# Swapping side chains on a minibinder for an AP2/ERF domain-containing protein

Our target is an AP2/ERF domain-containing protein from Cyanophyceae.

Target sequence: MKTVDLTQGQTAIVDNEVFEAVNRWKWHYNKGYAVSDISYVGCDGRRGIHKIYMHRWVLDSFYNIRIGGLQVDHINGVKTDNRLVNLRVVTSQQNRFNTNQPRNNTSGFKGVSFDKAVGKYGAWIKHDGRKHFLGYYCFVEEVALAYNQAALKYHGEYARLNEV

Starting binder: MNPFLEIGMETNFQLMEMAVEKGDHARFKSKIYGAMKLAQDMEEFKEKLRKLSDKIEDKEFKALIEEALDELN

This is the structural model for those sequences.
Amino acid sequence: MKTVDLTQGQTAIVDNEVFEAVNRWKWHYNKGYAVSDISYVGCDGRRGIHKIYMHRWVLDSFYNIRIGGLQVDHINGVKTDNRLVNLRVVTSQQNRFNTNQPRNNTSGFKGVSFDKAVGKYGAWIKHDGRKHFLGYYCFVEEVALAYNQAALKYHGEYARLNEV
Amino acid sequence: MNPFLEIGMETNFQLMEMAVEKGDHARFKSKIYGAMKLAQDMEEFKEKLRKLSDKIEDKEFKALIEEALDELN
Repeated sequence: MKTVDLTQGQTAIVDNEVFEAVNRWKWHYNKGYAVSDISYVGCDGRRGIHKIYMHRWVLDSFYNIRIGGLQVDHINGVKTDNRLVNLRVVTSQQNRFNTNQPRNNTSGFKGVSFDKAVGKYGAWIKHDGRKHFLGYYCFVEEVALAYNQAALKYHGEYARLNEV
Repeated sequence: MNPFLEIGMETNFQLMEMAVEKGDHARFKSKIYGAMKLAQDMEEFKEKLRKLSDKIEDKEFKALIEEALDELN
């Protein structure tokens, strides 16, 4: 495990493989959590900032564990211990009413879902029964490009490409 | 190393080059930060940006790259 410096003399704990990915940002200690204000740039070139929680980012972005609107708990109660073994997604029984998200139906996956927080389309590809994230894009033709590149790599010559 | 995030990062670099060809500074800036979010090796990401900057003549696009590099540790 490795430690990431936070503000106020605090530290967070992460898995060795996670350290470099999270250490690209500055993290601060806020109400027991490791949080960062991350800039994003909209499709108009304007800069925005949104807050991220390290434990949620580690699961969702690093390990590709889809959490949606569900909560992520710290098993040992230490909210700065963000190792995978210490993180637990709260079950759907506990958060079944928190899923007012529209039908982001993976079975109808055309590689597109719009993310209002980012203001962009998310690109996804299904491979080996799992959904894999390819990034956020401003236009559906950009999503199609990301999808086609992944499909060629993993489905080879029989890939069903989007016409672009 | 997640190979799907790597594909996404590389796609954003292709889109940056397309934005340069079209003179689209807003889209170019958006793709820098899209690639940054997907990057898993920040030194590799920085090097890719610098190599791209070396290929660009337009100083406005170069300035956008420098702005992004200044935000990184």

Every structure and outcome here is a prediction, with no measured affinity behind it.

## S30N and A63G

Our first mutant carries S30N and A63G, and predicted affinity rises. The binder's S30 hydrogen-bonds to target K120, whereas the asparagine bonds to the backbone of target V41. Binder K29 also gains a hydrogen bond to target S39, though binder T11 loses one to target Q149. Position 63 makes no steady contact, so S30N is the likelier cause. This mutant becomes the template, the design we build on.

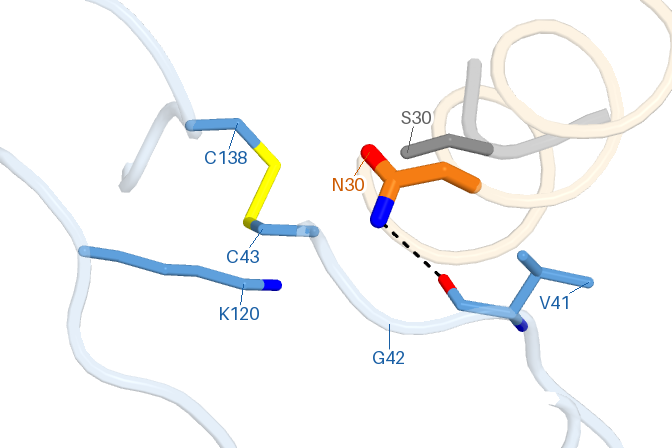
S30N near target V41 and K120, with the old side chain gray, the new one orange and target residues blue. Dashes in these pictures mark polar contacts in a single prediction; the description keeps to bonds found in a majority of the models.

## F4Y and K37Q

Next come F4Y and K37Q, which are predicted to diminish binding. The binder's F4 nestles among target I125, H127, H132, L134 and Y154. Tyrosine keeps all but H127, and its hydroxyl may suit this largely nonpolar pocket less well. Meanwhile, binder position 37 leaves target F114 and only grazes R24 and W25. Either swap could be responsible, and we keep the template.

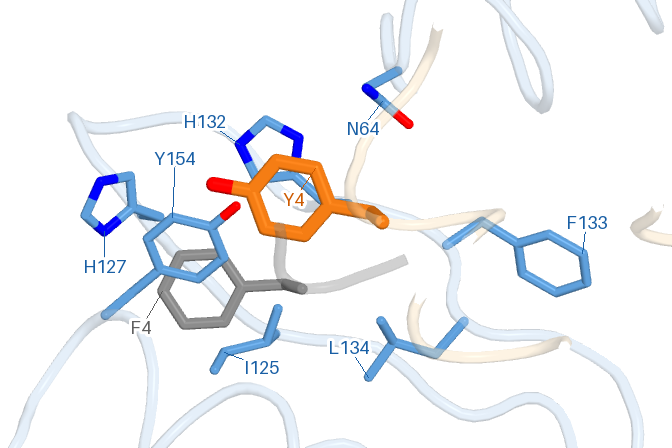
F4Y among target I125, H127, H132, L134 and Y154.

## L5F, T11L, Q14N and L15M

With L5F, T11L, Q14N and L15M, the predicted effect is strongly negative. In the template's first helix, L5 touches target F133, T11 and L15 share the surface around target L145, and Q14 hydrogen-bonds to target Q149. The mutant has no reliable docked position, so we cannot trace which change matters. We drop it.

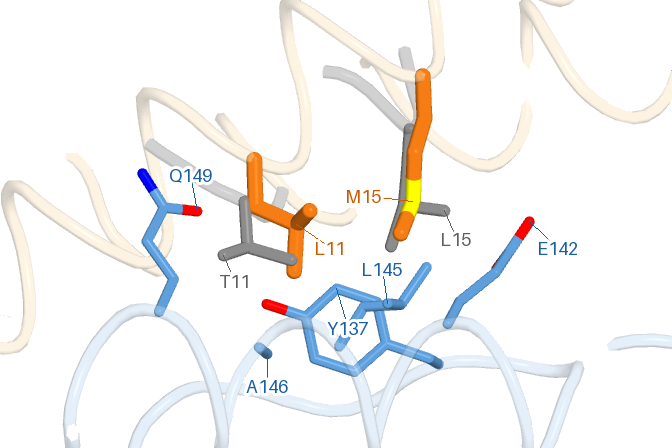
T11L and L15M beside target Y137, E142, L145 and A146.

## E67F and L72V

Now take E67F and L72V: predicted affinity falls. The binder's E67 forms a salt bridge with target R47, which an uncharged ring cannot replace. The shorter valine at binder position 72 also lets go of target W25. Both losses plausibly contribute, and the template stands.

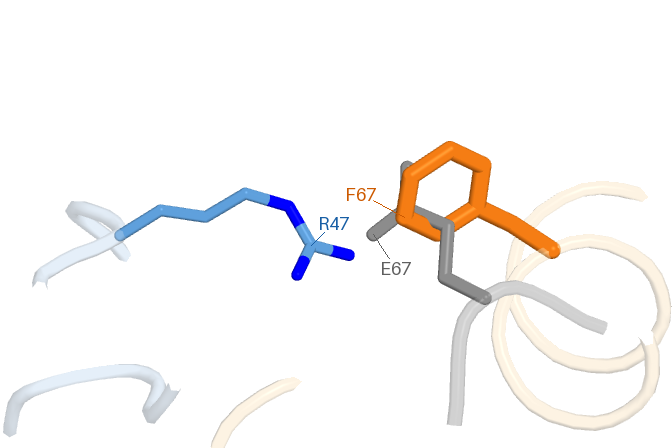
E67F next to target R47.

## K29S, K37Y, L52I and L64Y

Together, K29S, K37Y, L52I and L64Y are predicted to stabilize the complex greatly. Look at binder position 37. Lysine rests against target F114, but tyrosine settles among target I52, W57, D60, S61 and Y136, with hydrogen bonds to W57, D60 and S61. A ring with a polar tip seems well matched to this mixed pocket.

Binder S29 gives up the lysine's bond to target S39 for one to the V41 backbone, and binder Y64 also leans on V41. The binder's own position 52 stays off the interface. K37Y is the most tempting explanation, but it is not tested alone. All four swaps enter the template.

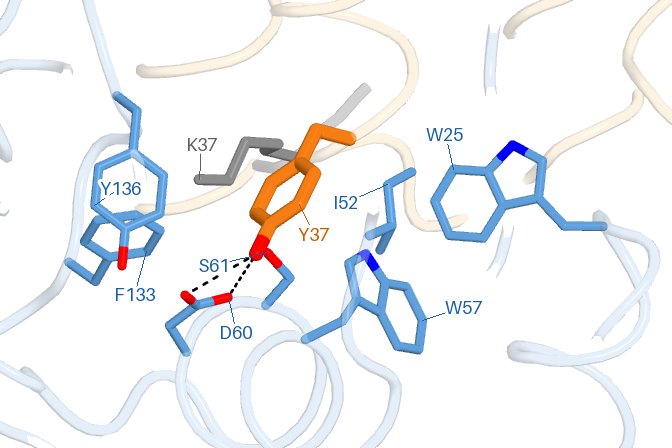
K37Y among target I52, W57, D60, S61 and Y136.

## F4T, N30W, A39D and M42Y

For F4T, N30W, A39D and M42Y, predicted affinity falls sharply. No dependable complex emerges, so we reason from the template. Threonine is probably too small for the pocket that binder F4 fills, and tryptophan may crowd target V41. Binder A39 and M42, both against target R24, change as well. We carry none of these forward.

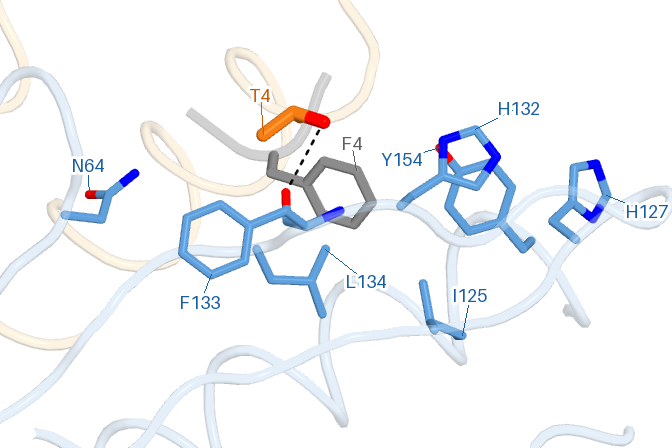
F4T near target I125, H132, L134 and Y154.

## L15F, S29A, L38K and E71R

The combination of L15F, S29A, L38K and E71R is predicted to destabilize the complex severely. Its placement on the target is uncertain. Lysine would bring charge to where binder L38 lies over target F133 and G135, and phenylalanine would add bulk near target L145. The other swaps alter contacts with target V41 and I38. With blame unresolved, the template stays.

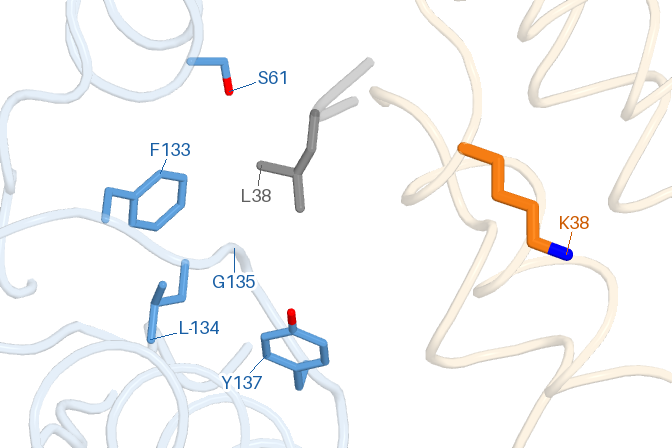
L38K, overlaid on the template's pose, near target F133 and G135.

## P3V, F4M, N12A and M42D

What about P3V, F4M, N12A and M42D? The predicted effect is heavily negative, and the docking is too uncertain to read. In the template, P3 and F4 both meet target Y154, N12 brushes target Y137, and M42 lies against target R24. Losing the F4 ring is one plausible cause among several. We set this mutant aside.

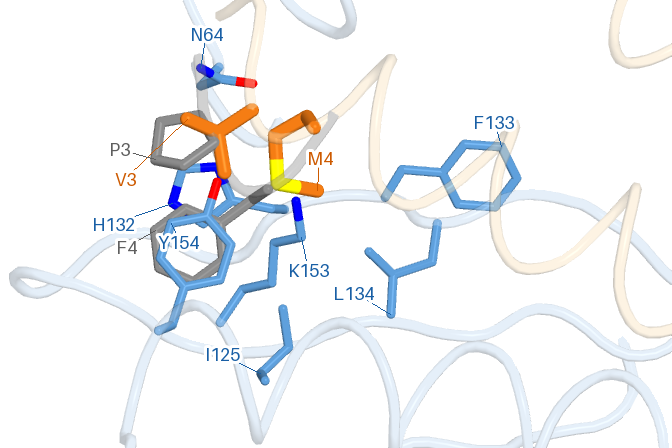
F4M and P3V near target L134, K153 and Y154.

## F4Y, T11P, L15F and N30D

Here we have F4Y, T11P, L15F and N30D, and predicted affinity falls steeply. Again there is no trustworthy arrangement to inspect. Proline lacks the backbone hydrogen a helix needs, so T11P may distort the binder helix facing target Y137, L145 and A146. That could mask whatever the other swaps do. The template is unchanged.

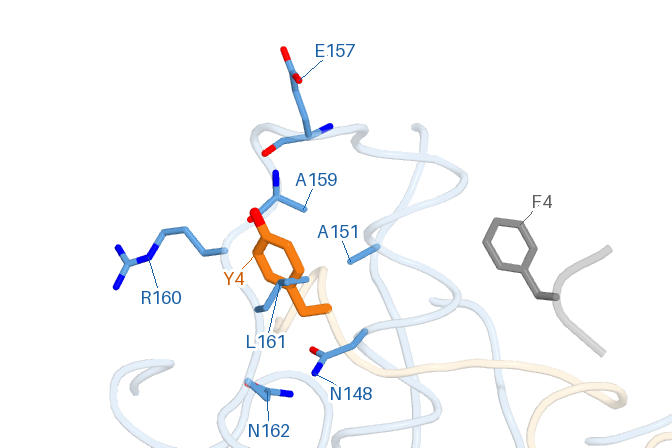
F4Y, overlaid on the template's pose, with target N148, A151, E157 and R160.

## N12F and R27I

Pairing N12F with R27I is predicted to diminish binding substantially. Binder F12 gains contact with target Y137. Binder I27 still touches target F139 but cannot keep arginine's salt bridge to E142. The binder's N2 and P3 also lose target N64 and Y154, hinting that the added ring shifts the first helix. These contacts do not settle the cause, and we retain the template.

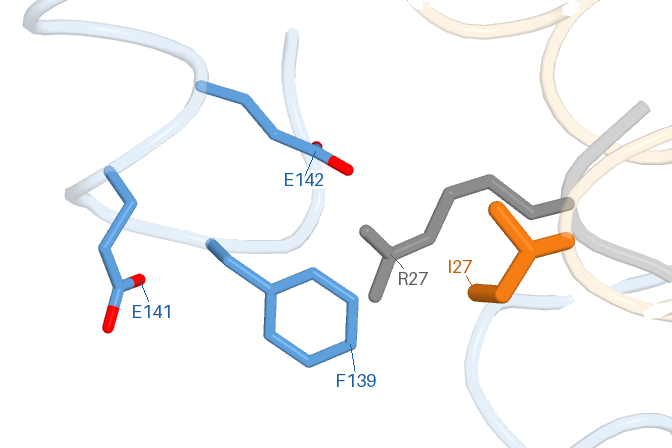
R27I beside target F139 and E142.

## H25P and N30D

When we introduce H25P and N30D, the predicted effect is positive. The binder's N30 bonds to the backbone of target V41. Aspartate instead hydrogen-bonds to target Y40, fits against G42 and C43, and forms a salt bridge with K120. Position 25 has no steady contact, so charge pairing is the likely explanation, though proline could affect the binder's shape.

Notice that N30D also appears alongside T11P above: a mutant's outcome is no verdict on each of its swaps. H25P and N30D join the template.

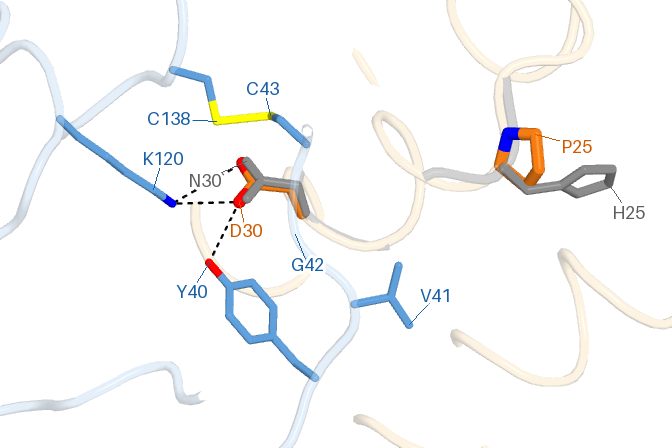
N30D and H25P, with target Y40, G42, C43 and K120.

## A26G and R27L

A26G and R27L leave predicted affinity essentially unchanged. Binder position 26 only skims the target around G42, before and after. Leucine at 27 gives up the salt bridge to target E142 and most contact with F139. So that bridge seems dispensable here, which cautions against blaming R27I alone earlier. With no gain, we keep the template.

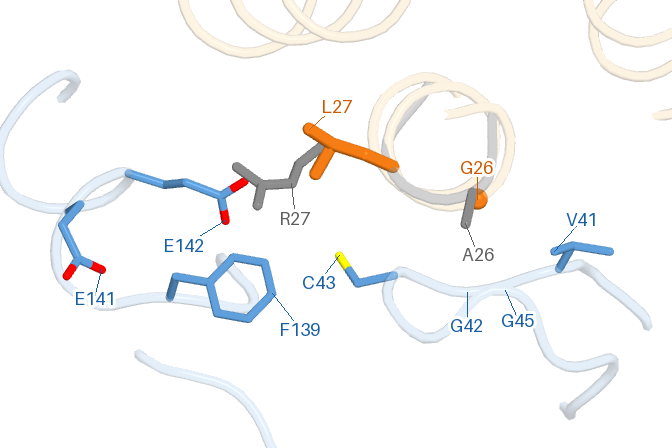
R27L and A26G near target G42, C43, F139 and E142.

## L38I and N73D

Moving to L38I and N73D, we see predicted affinity fall. Isoleucine branches closer to the backbone than leucine and hardly reaches target F133 and G135. At the binder's tail, N73 hydrogen-bonds with target N23, R24 and W25, while aspartate holds no steady contact. Either loss could account for the result, and neither swap is kept.

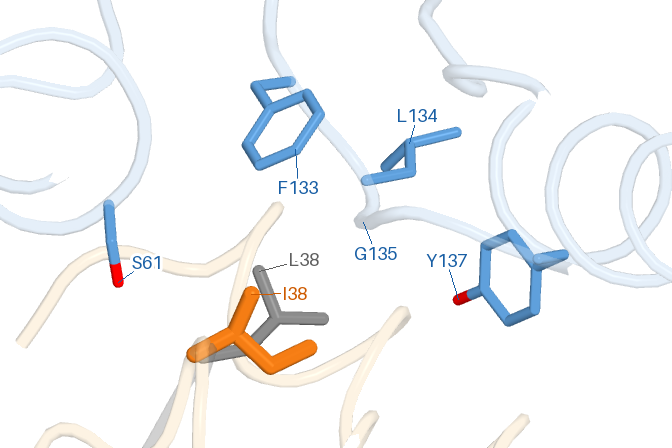
L38I beside target F133, L134 and G135.

## L38K and E71Q

L38K, this time with E71Q, is predicted to destabilize the complex badly. The mutant cannot be placed with confidence. Both L38K mutants share this fate, suggesting that charge is unwelcome over target F133 and G135. However, both also change binder E71, which touches target I38, so lysine is never isolated. We stay with the template.

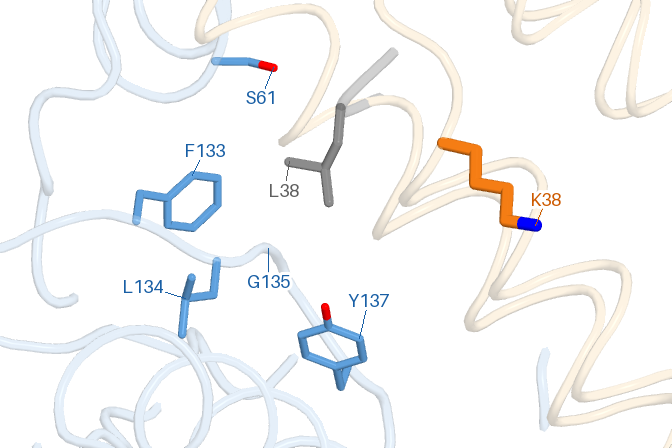
L38K, overlaid on the template's pose, with target F133, L134 and G135.

## L5V, L15Q, M42Q and L72I

Under L5V, L15Q, M42Q and L72I, the predicted effect is markedly negative. Binder Q15 gains a hydrogen bond to the backbone of target E142 but loses leucine's contact with target Y137. Binder V5 no longer reaches target S61, and binder I72 loosens from target R24, which binder Q42 still touches. The new polar contact apparently cannot repay the lost packing, and the template remains.

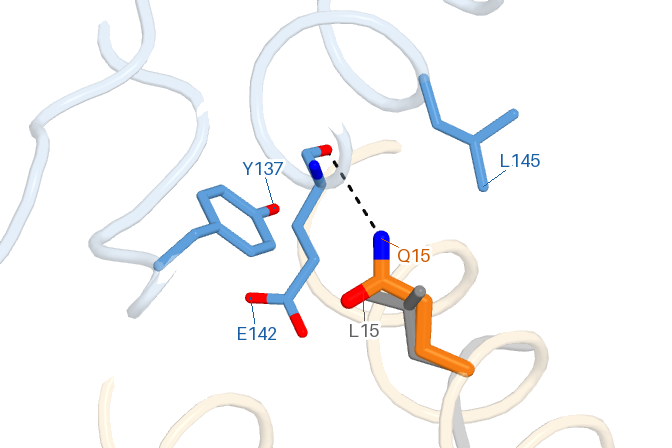
L15Q beside target Y137, E142 and L145.

## I7V, T11M, Q14K and M36F

Consider I7V, T11M, Q14K and M36F, which are predicted to diminish binding greatly. Binder V7 falls short of target K153 and Y154, and binder K14 loses glutamine's hydrogen bond to target Q149. The bulkier M11 and F36 touch more of the target, but binder L15 parts from target L145, and position 36 loses its backbone bond to target R24. Extra bulk may displace its neighbors, and we discard these swaps.

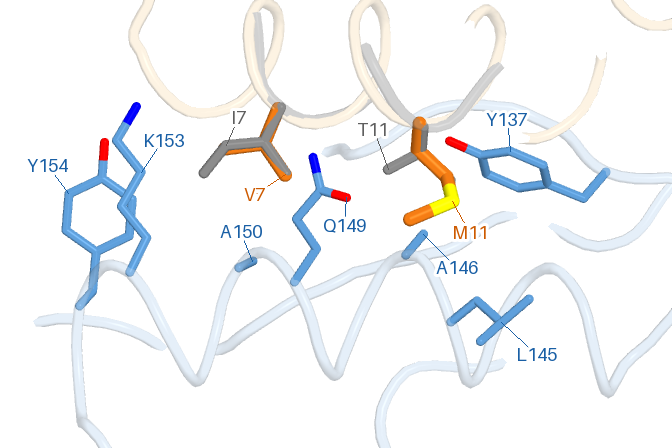
I7V and T11M near target L145, Q149, K153 and Y154.

## S29E, M42I, E71R and N73Q

With S29E, M42I, E71R and N73Q, predicted affinity falls a long way. Binder E29 gains a salt bridge with target R47, and positions 42 and 71 keep their partners. Binder Q73 loses its hold on target R24, while binder N2 and L5 leave target N64. These changes do not clearly explain so large a drop. We keep the template.

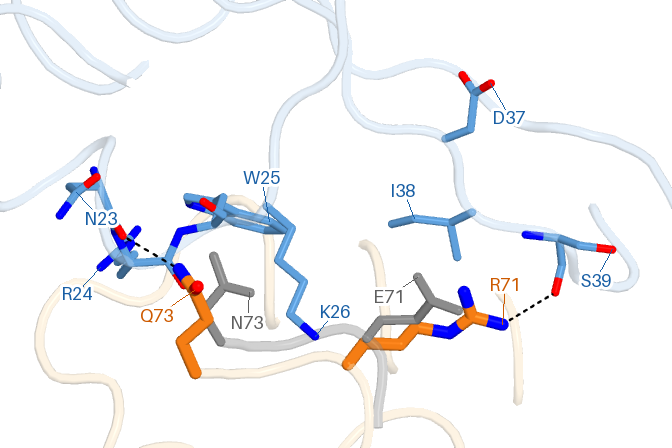
N73Q and E71R near target N23, R24, W25 and I38.

## What this target wants

The best design is the template carrying H25P, K29S, S30D, K37Y, L52I, A63G and L64Y. It is predicted to bind far more strongly than the starting binder, with a confidently modelled interface.

Final binder: MNPFLEIGMETNFQLMEMAVEKGDPARFSDKIYGAMYLAQDMEEFKEKLRKISDKIEDKEFKGYIEEALDELN

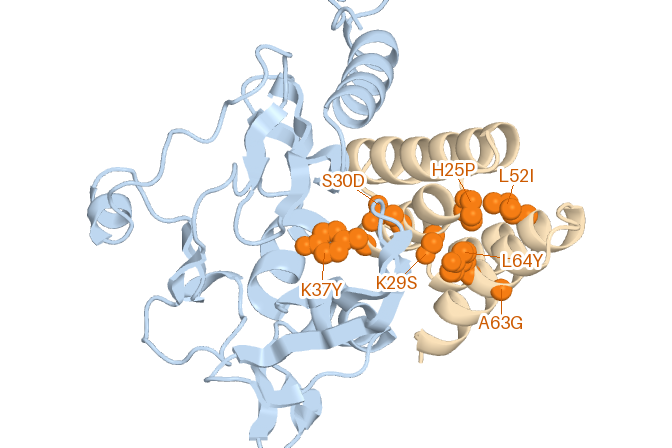
The final complex, with the target pale blue, the binder pale orange and side chains that differ from the start as orange spheres.

Because swaps come in groups, these lessons are inferences. On the binder's first helix, the predictions favor phenylalanine at 4 for the pocket by target L134 and Y154, isoleucine at 7, a compact threonine at 11, glutamine at 14 for target Q149, and leucine at 15.

On the second helix, they favor a small serine at 29 against target V41, aspartate at 30 for target K120, tyrosine at 37 for the pocket by target W57 and D60, and leucine at 38 over target F133. Toward the tail, they favor tyrosine at 64, an acid at 67 for target R47, and leucine at 72 and asparagine at 73 around target R24. Arginine at binder position 27 appears optional.

The predictions argue against proline or extra bulk in the middle of the first helix, charge at binder position 38, and trading close nonpolar packing for a new hydrogen bond.